# Design review: a minibinder against a LysR substrate-binding domain

The target is a LysR substrate-binding domain-containing protein from Burkholderia gladioli.

Target sequence: MIATRIGAFRPVVCVSPALLEKRGIPGTPADLADMPCVRFNGPMFSPDWSFRCPDTGRLVILPISPRLQVSSPDAAVDAAIRGLGFTQLLHYHVAEAVDAGKLEIVLDSFELDTVPIQLVHVSRNMMPLKLRRFLDFATPRFRESLSRFARQT

Starting binder sequence: MAIELFVHYDEKTDKISITVQNDNGYKIELLFKKEDGEDYLYLVDKDSGKKLVSLKLSEFYKD

Every structure and every effect on binding described here comes from computation, not experiment.

## Asp14 to Asn

With Asp14 to Asn in place, the binder is predicted to match its parent, the best design so far, which here is the starting sequence. On the binder's second strand, Asp14 makes a salt bridge and a backbone hydrogen bond with target Lys130. Neutral Asn keeps only the hydrogen bond, suggesting that the charge contributes little. The parent stays.

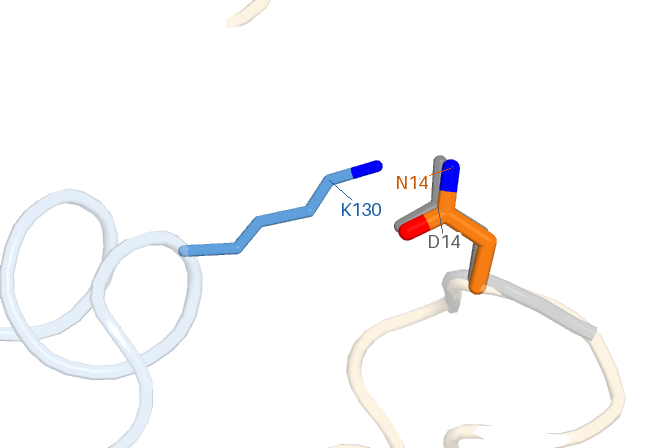
Binder Asp14 to Asn beside target Lys130, with the old side chain in gray, the new one in orange and the target in blue. Here and below, any dashes link polar atoms that lie close in one sampled model; a bond that most other predictions lack is treated as absent in the text.

## Leu43 to Ser

The Leu43 to Ser design looks like a large step backward in predicted binding. Leu43, on the fourth strand, only grazes target Ile117, and Ser makes no lasting target contact. Elsewhere, binder Leu5 loses target Phe142 and binder Leu55 loses target Phe137. The leucine probably supports the hydrophobic packing behind the binding face, which a small polar residue would do poorly. Leu43 is retained.

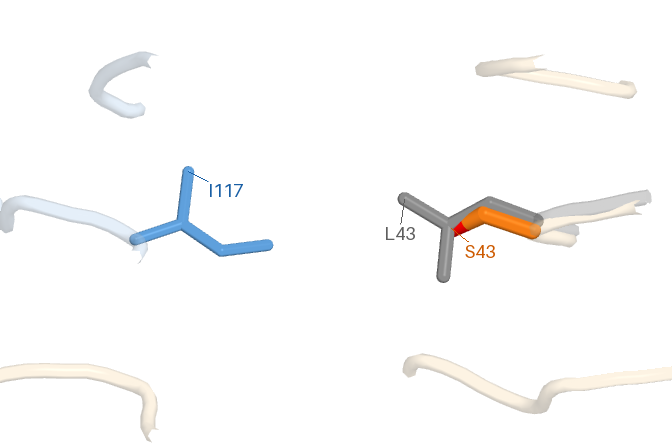
Binder Leu43 to Ser, shown with target Ile117.

## Phe6 to Val

The modelled effect of Phe6 to Val on binding, judged against the parent, is neutral. On the first strand, Phe6 rests against target Val120, whereas Val only brushes target Met1 and Val120. New contacts elsewhere include a salt bridge from binder Glu11 to target Arg124. Either these compensate or the ring adds little. The replacement is not carried forward.

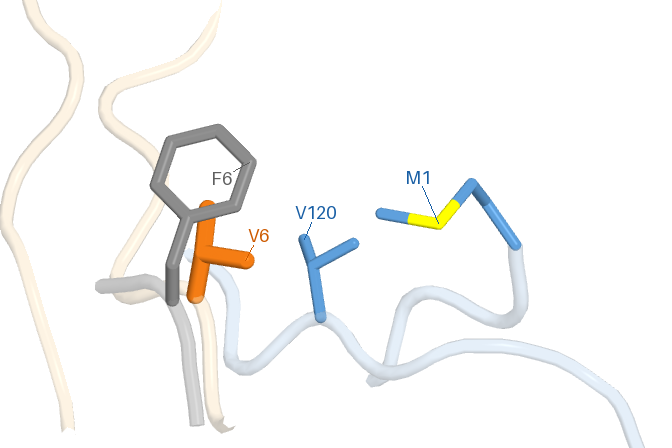
Binder Phe6 to Val, shown with target Met1 and Val120.

## Val53 to Ile

For Val53 to Ile, predicted binding is essentially unchanged from the parent. Val53, on the fifth strand, meets target Phe142, Ser145 and Leu146 along a helix. Ile keeps the two hydrophobic partners but loses Ser145, and some packing lapses elsewhere, including binder Ile28 against target Phe9. The extra carbon appears to fit without adding anything useful, and Val53 stays.

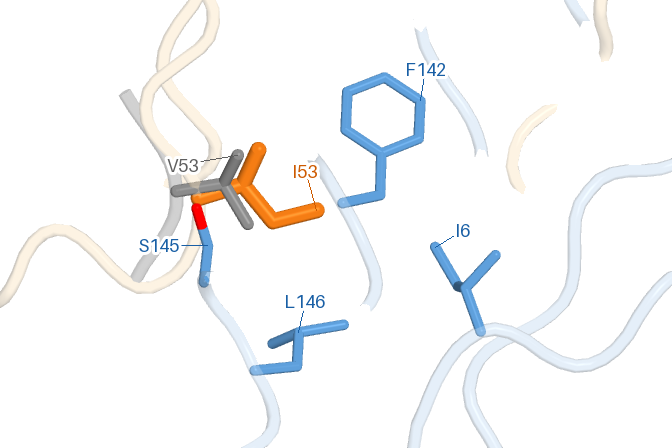
Binder Val53 to Ile, shown with target Ile6, Phe142, Ser145 and Leu146.

## Glu4 to Arg

Predicted binding after Glu4 to Arg is better than that of the parent. Both side chains lie against target Val120 from the first strand, and Arg forms no new salt bridge. Around it, binder Met1 gains target Val115 and binder Tyr26 gains target Phe9 and Val115, while binder Ile3 and Val7 lose target Val115 and Leu119, respectively. The benefit may come from this repacking or from the reversed charge; the contacts do not settle which. This design becomes the parent.

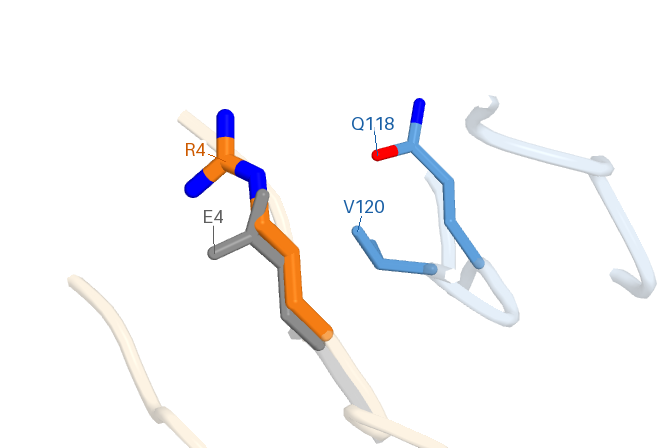
Binder Glu4 to Arg, shown with target Gln118 and Val120.

## Val53 to Ala

When Val53 to Ala is applied, binding is expected to stay level with the new parent. Ala still reaches target Phe142 and Leu146, though not Ser145. Binder Leu43 picks up target Ile117 and Leu146, and binder Leu55 picks up target Phe142, so neighbouring leucines may make up for the smaller side chain. The parent is unchanged.

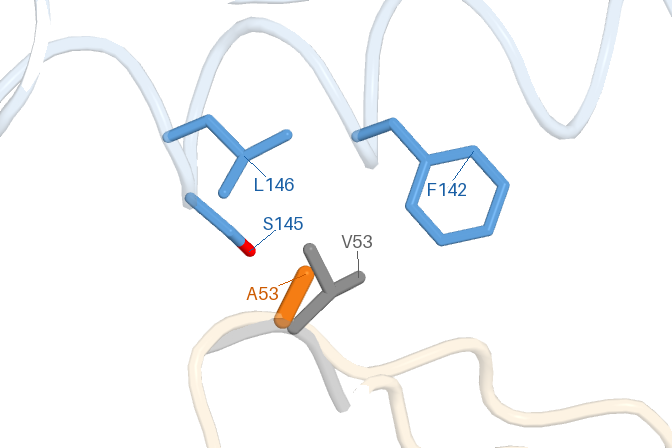
Binder Val53 to Ala, shown with target Phe142, Ser145 and Leu146.

## Asp14 to Glu

With Asp14 to Glu in place, the binder matches the parent in computed binding. The longer acid keeps the backbone hydrogen bond to target Lys130 but loses the salt bridge despite retaining its charge. As with Asn, the ion pair seems dispensable. Asp14 remains.

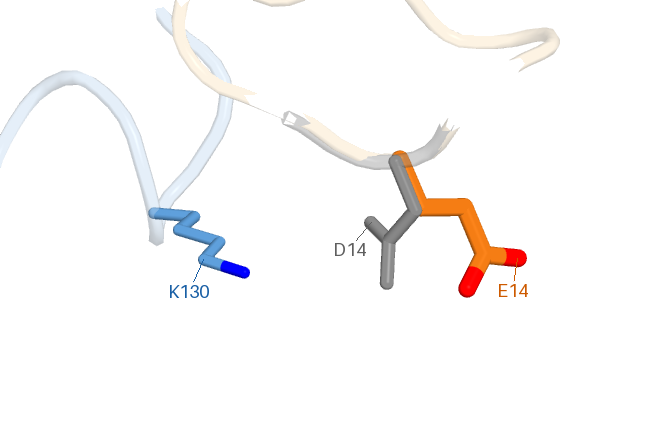
Binder Asp14 to Glu, shown with target Lys130.

## Leu55 to Gln

The Leu55 to Gln design looks like a step backward in predicted binding. From the fifth strand, Leu55 covers target Phe134, Phe137, Ala138 and Arg141, a largely nonpolar helical surface. Gln holds only Phe137 and Arg141. Other contacts shift both ways, with binder Leu5 losing target Phe142. A polar amide is probably a poor match for this patch, and Leu55 stays.

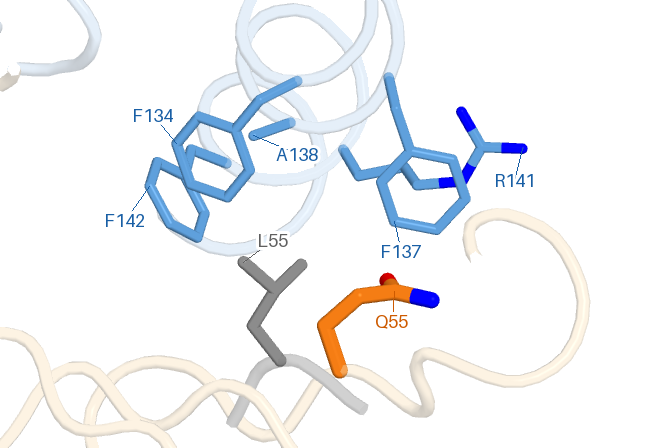
Binder Leu55 to Gln, shown with target Phe134, Phe137, Ala138, Arg141 and Phe142.

## Phe6 to Asn

Judged against the parent, Phe6 to Asn has a neutral effect on modelled binding. Asn makes only glancing contact with target Val120, and this time nothing is gained elsewhere. Together with the Val design, this suggests that position 6 needs neither a ring nor a hydrophobic side chain. The parent keeps Phe6.

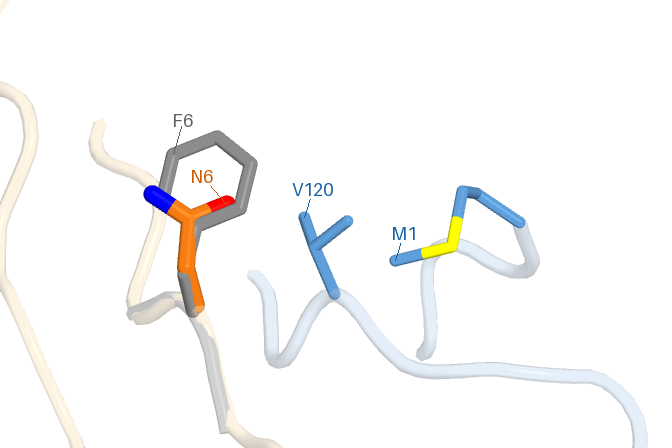
Binder Phe6 to Asn, shown with target Met1 and Val120.

## Leu41 to Pro

For Leu41 to Pro, predicted binding deteriorates sharply relative to the parent. Leu41, on the fourth strand, has just a marginal contact with target Phe142, and Pro has no stable one. Among scattered shifts, binder Leu5 loses target Phe142 and binder Ile16 loses target Lys130. Proline lacks a backbone amide hydrogen and restricts the chain, so it likely distorts the sheet that presents these residues. The replacement is dropped.

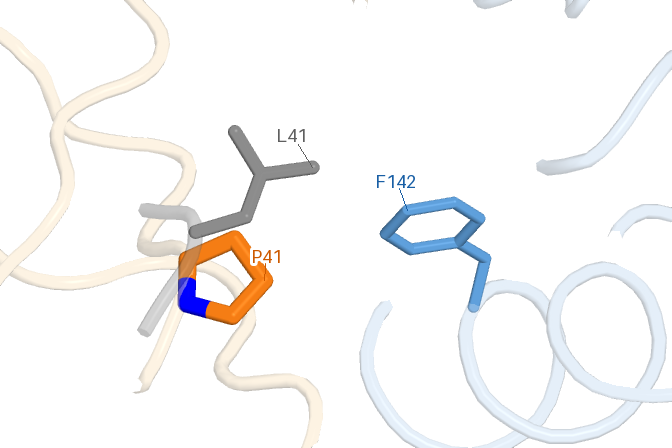
Binder Leu41 to Pro, shown with target Phe142.

## Leu52 to Met

Computed binding after Leu52 to Met is worse than that of the parent. At this fifth-strand position, both residues contact target Phe9, Tyr92 and Phe149, and the only loss is between binder Lys50 and target Phe149. Branched Leu may fill the aromatic cluster more snugly than flexible Met, although the contacts alone explain little. Leu52 is retained.

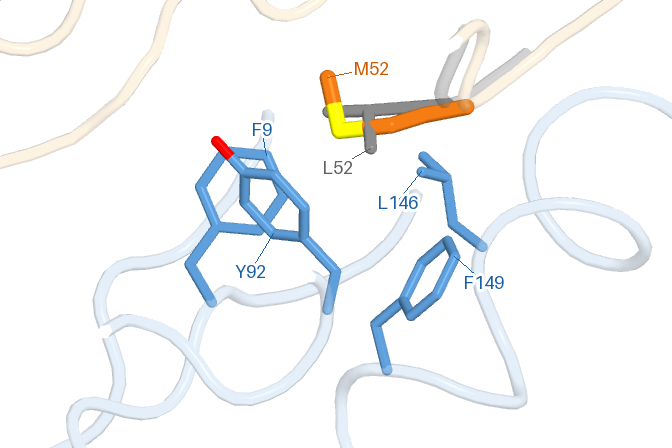
Binder Leu52 to Met, shown with target Phe9, Tyr92, Leu146 and Phe149.

## Met1 to Pro

When Met1 to Pro is applied to the binder, its hold on the target is expected to strengthen. In the parent, this terminal loop residue leans on target Val115. Pro only skims target Val115 and Pro116, while binder Ile3 recovers its contact with Val115. The compact, rigid ring may order the entry to the first strand or leave Ile3 more room. This design, which also carries Arg4, becomes the parent.

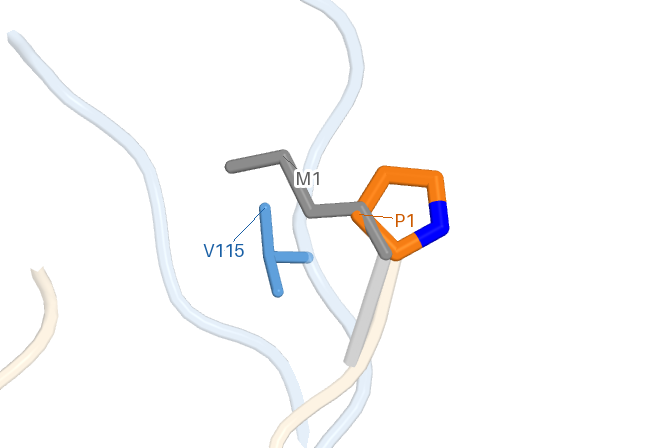
Binder Met1 to Pro, shown with target Val115.

## Ser48 to Thr

With Ser48 to Thr in place, the binder is predicted to underperform the parent. Ser48 sits in a loop against target Pro73, and Thr reaches target Asp74 as well. However, binder Asp47 loses target Phe40, binder Tyr26 loses target Phe9 and binder Ile3 loses target Val115. The added methyl may nudge the loop and unsettle packing farther away. Ser48 stays.

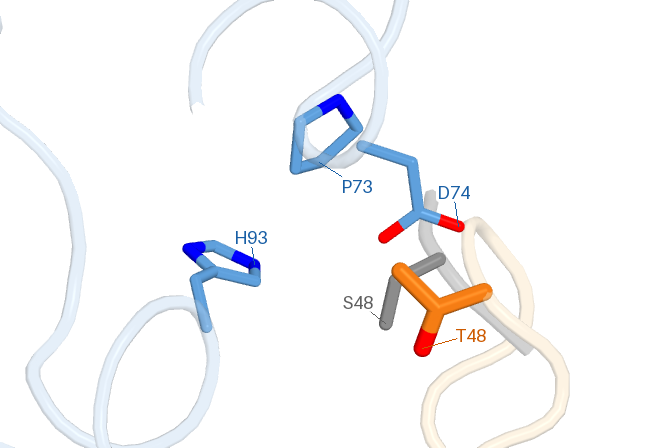
Binder Ser48 to Thr, shown with target Pro73, Asp74 and His93.

## His8 to Ser

The His8 to Ser design looks like a wash in predicted binding. Either residue, on the first strand, makes only slight contact with target Leu131. Binder Lys27 loses target Pro43 at no evident cost. Position 8 appears peripheral, and the parent stands.

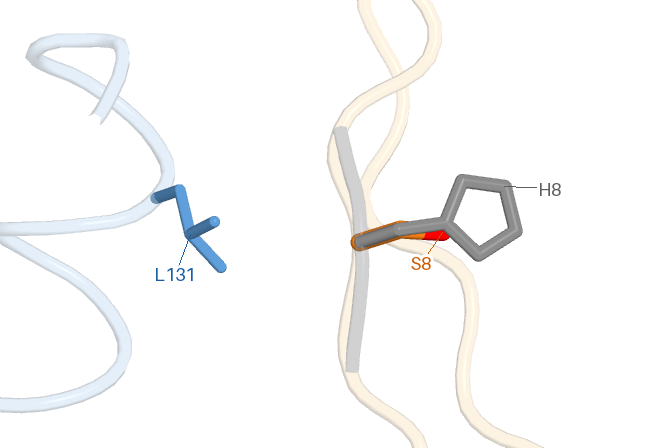
Binder His8 to Ser, shown with target Leu131.

## Ile28 to Val

The computed effect of Ile28 to Val is a reduction in binding against the parent. Ile28, on the third strand, touches target Phe9. Val still does, but binder Ile3 loses target Val115. Removing a carbon plausibly loosens the packing around target Phe9, which both binder residues share. Ile28 is kept.

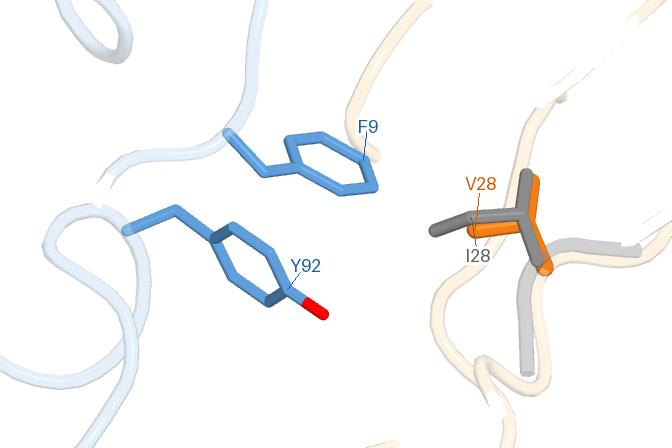
Binder Ile28 to Val, shown with target Phe9 and Tyr92.

## Ile3 to Met

For Ile3 to Met, predicted binding falls far below that of the parent. On the first strand, Ile3 nestles among target Phe9, Val115 and Ile117 while its backbone pairs with target Pro116 and Gln118. Met preserves the pairing and the Phe9 contact but loses Val115 and Ile117. Binder Ser48 and Leu52 also lose target Pro73 and Phe149, respectively, and a new hydrogen bond from binder Arg4 to target Gln118 does not compensate. The site seems to depend on the branched, strand-favouring shape of Ile, which stays.

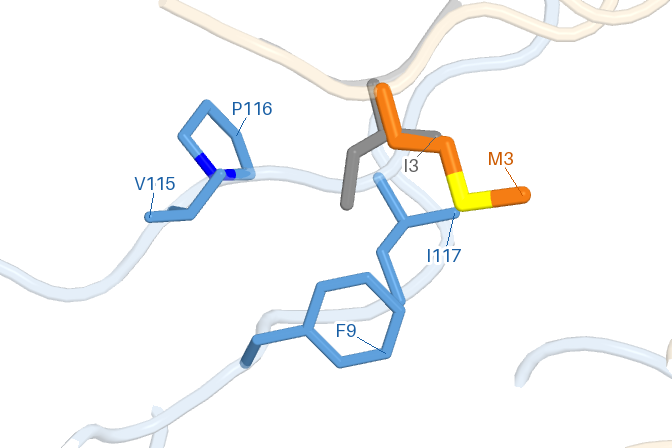
Binder Ile3 to Met, shown with target Phe9, Val115, Pro116 and Ile117.

## Ile28 to Thr

Modelled binding after Ile28 to Thr is worse than that of the parent. Thr maintains contact with target Phe9, but binder Ile3 again loses target Val115, while binder Leu5 and Tyr26 lose target Phe142 and Met44, respectively. Since nonpolar Val also falls short, reduced bulk is a likelier common cause than polarity. The replacement is dropped.

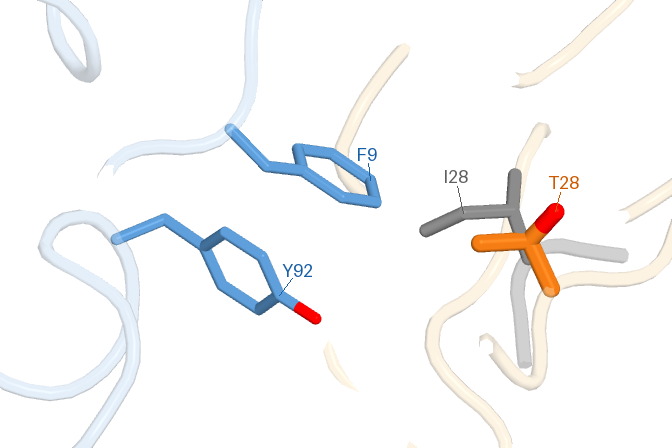
Binder Ile28 to Thr, shown with target Phe9 and Tyr92.

## Asp63 to Asn

When Asp63 to Asn is applied, binding is expected to hold at the parent's level. Asp63, the binder's last residue, lies against target Arg133 and forms a salt bridge with it. Asn keeps only a faint contact. An ion pair at a chain end may be too mobile and solvated to contribute much. The parent keeps Asp63.

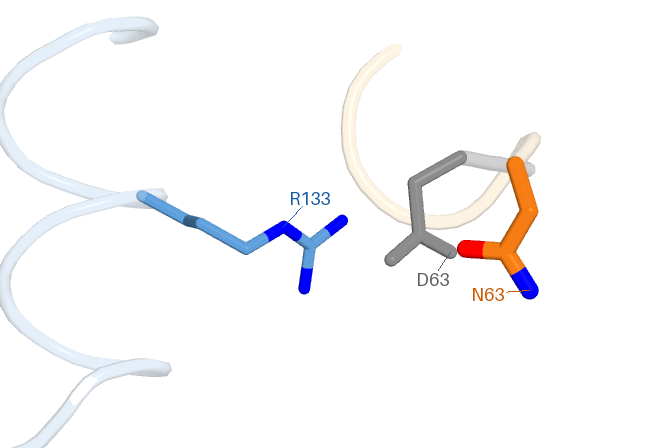
Binder Asp63 to Asn, shown with target Arg133.

## Leu5 to Trp

With Leu5 to Trp in place, the binder is predicted to underperform the parent by a wide margin. Leu5, on the first strand, pairs its backbone with target Gln118 and Val120 and sets its side chain against target Leu119 and Phe142. Trp keeps the pairing and Leu119, loses Phe142, and reaches target Ile6, Ile117 and Leu146. Meanwhile, binder Tyr26, Asp47 and Lys50 lose target Val115, Phe40 and Phe149, respectively. The bulky indole probably acts as a wedge, gaining local contacts at the expense of the wider fit. Leu5 is retained.

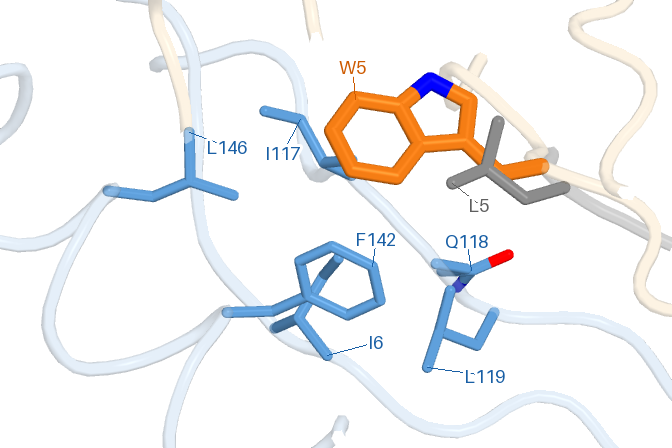
Binder Leu5 to Trp, shown with target Ile6, Ile117, Gln118, Leu119, Phe142 and Leu146.

## Glu4 to Arg with Met1 to Pro

The best design overall carries Glu4 to Arg and Met1 to Pro. It is predicted to bind better than the starting binder, and its interface is modelled with confidence.

Final binder sequence: PAIRLFVHYDEKTDKISITVQNDNGYKIELLFKKEDGEDYLYLVDKDSGKKLVSLKLSEFYKD

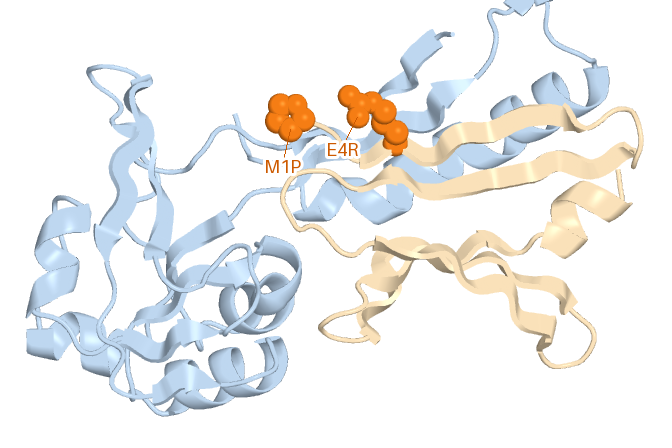
The whole final complex, with the target in pale blue, the binder in pale orange and the replaced binder side chains, Pro1 and Arg4, as orange spheres.

## What this target wants from a binder

The predictions favour a binder strand that pairs with the backbone of target Pro116, Gln118 and Val120 through positions 3, 5 and 7, surrounded by closely fitted hydrophobic side chains. Around target Phe9, they prefer Ile at binder positions 3 and 28 and Leu at 52. They also prefer Leu at 5, against target Leu119 and Phe142, and at 55, on the helix bearing target Phe137. Binder Val7, Ile16 and Phe60 cover target Phe134, though their side-chain needs are untested. Pro1 and Arg4 each improve predicted binding, possibly through their neighbours.

There is more freedom at binder positions 6 and 8, which accept smaller polar residues, and at 53, which accepts Ala or Ile. The salt bridges from binder Asp14 and Asp63 each appear dispensable.

The largest predicted penalties come from Met at binder position 3, Trp at 5, Pro at 41 and Ser at 43, so the leucines at 41 and 43 are worth keeping despite their scant target contact. The predictions also argue against shrinking Ile28, enlarging Ser48, exchanging Leu52 for Met or making Leu55 polar.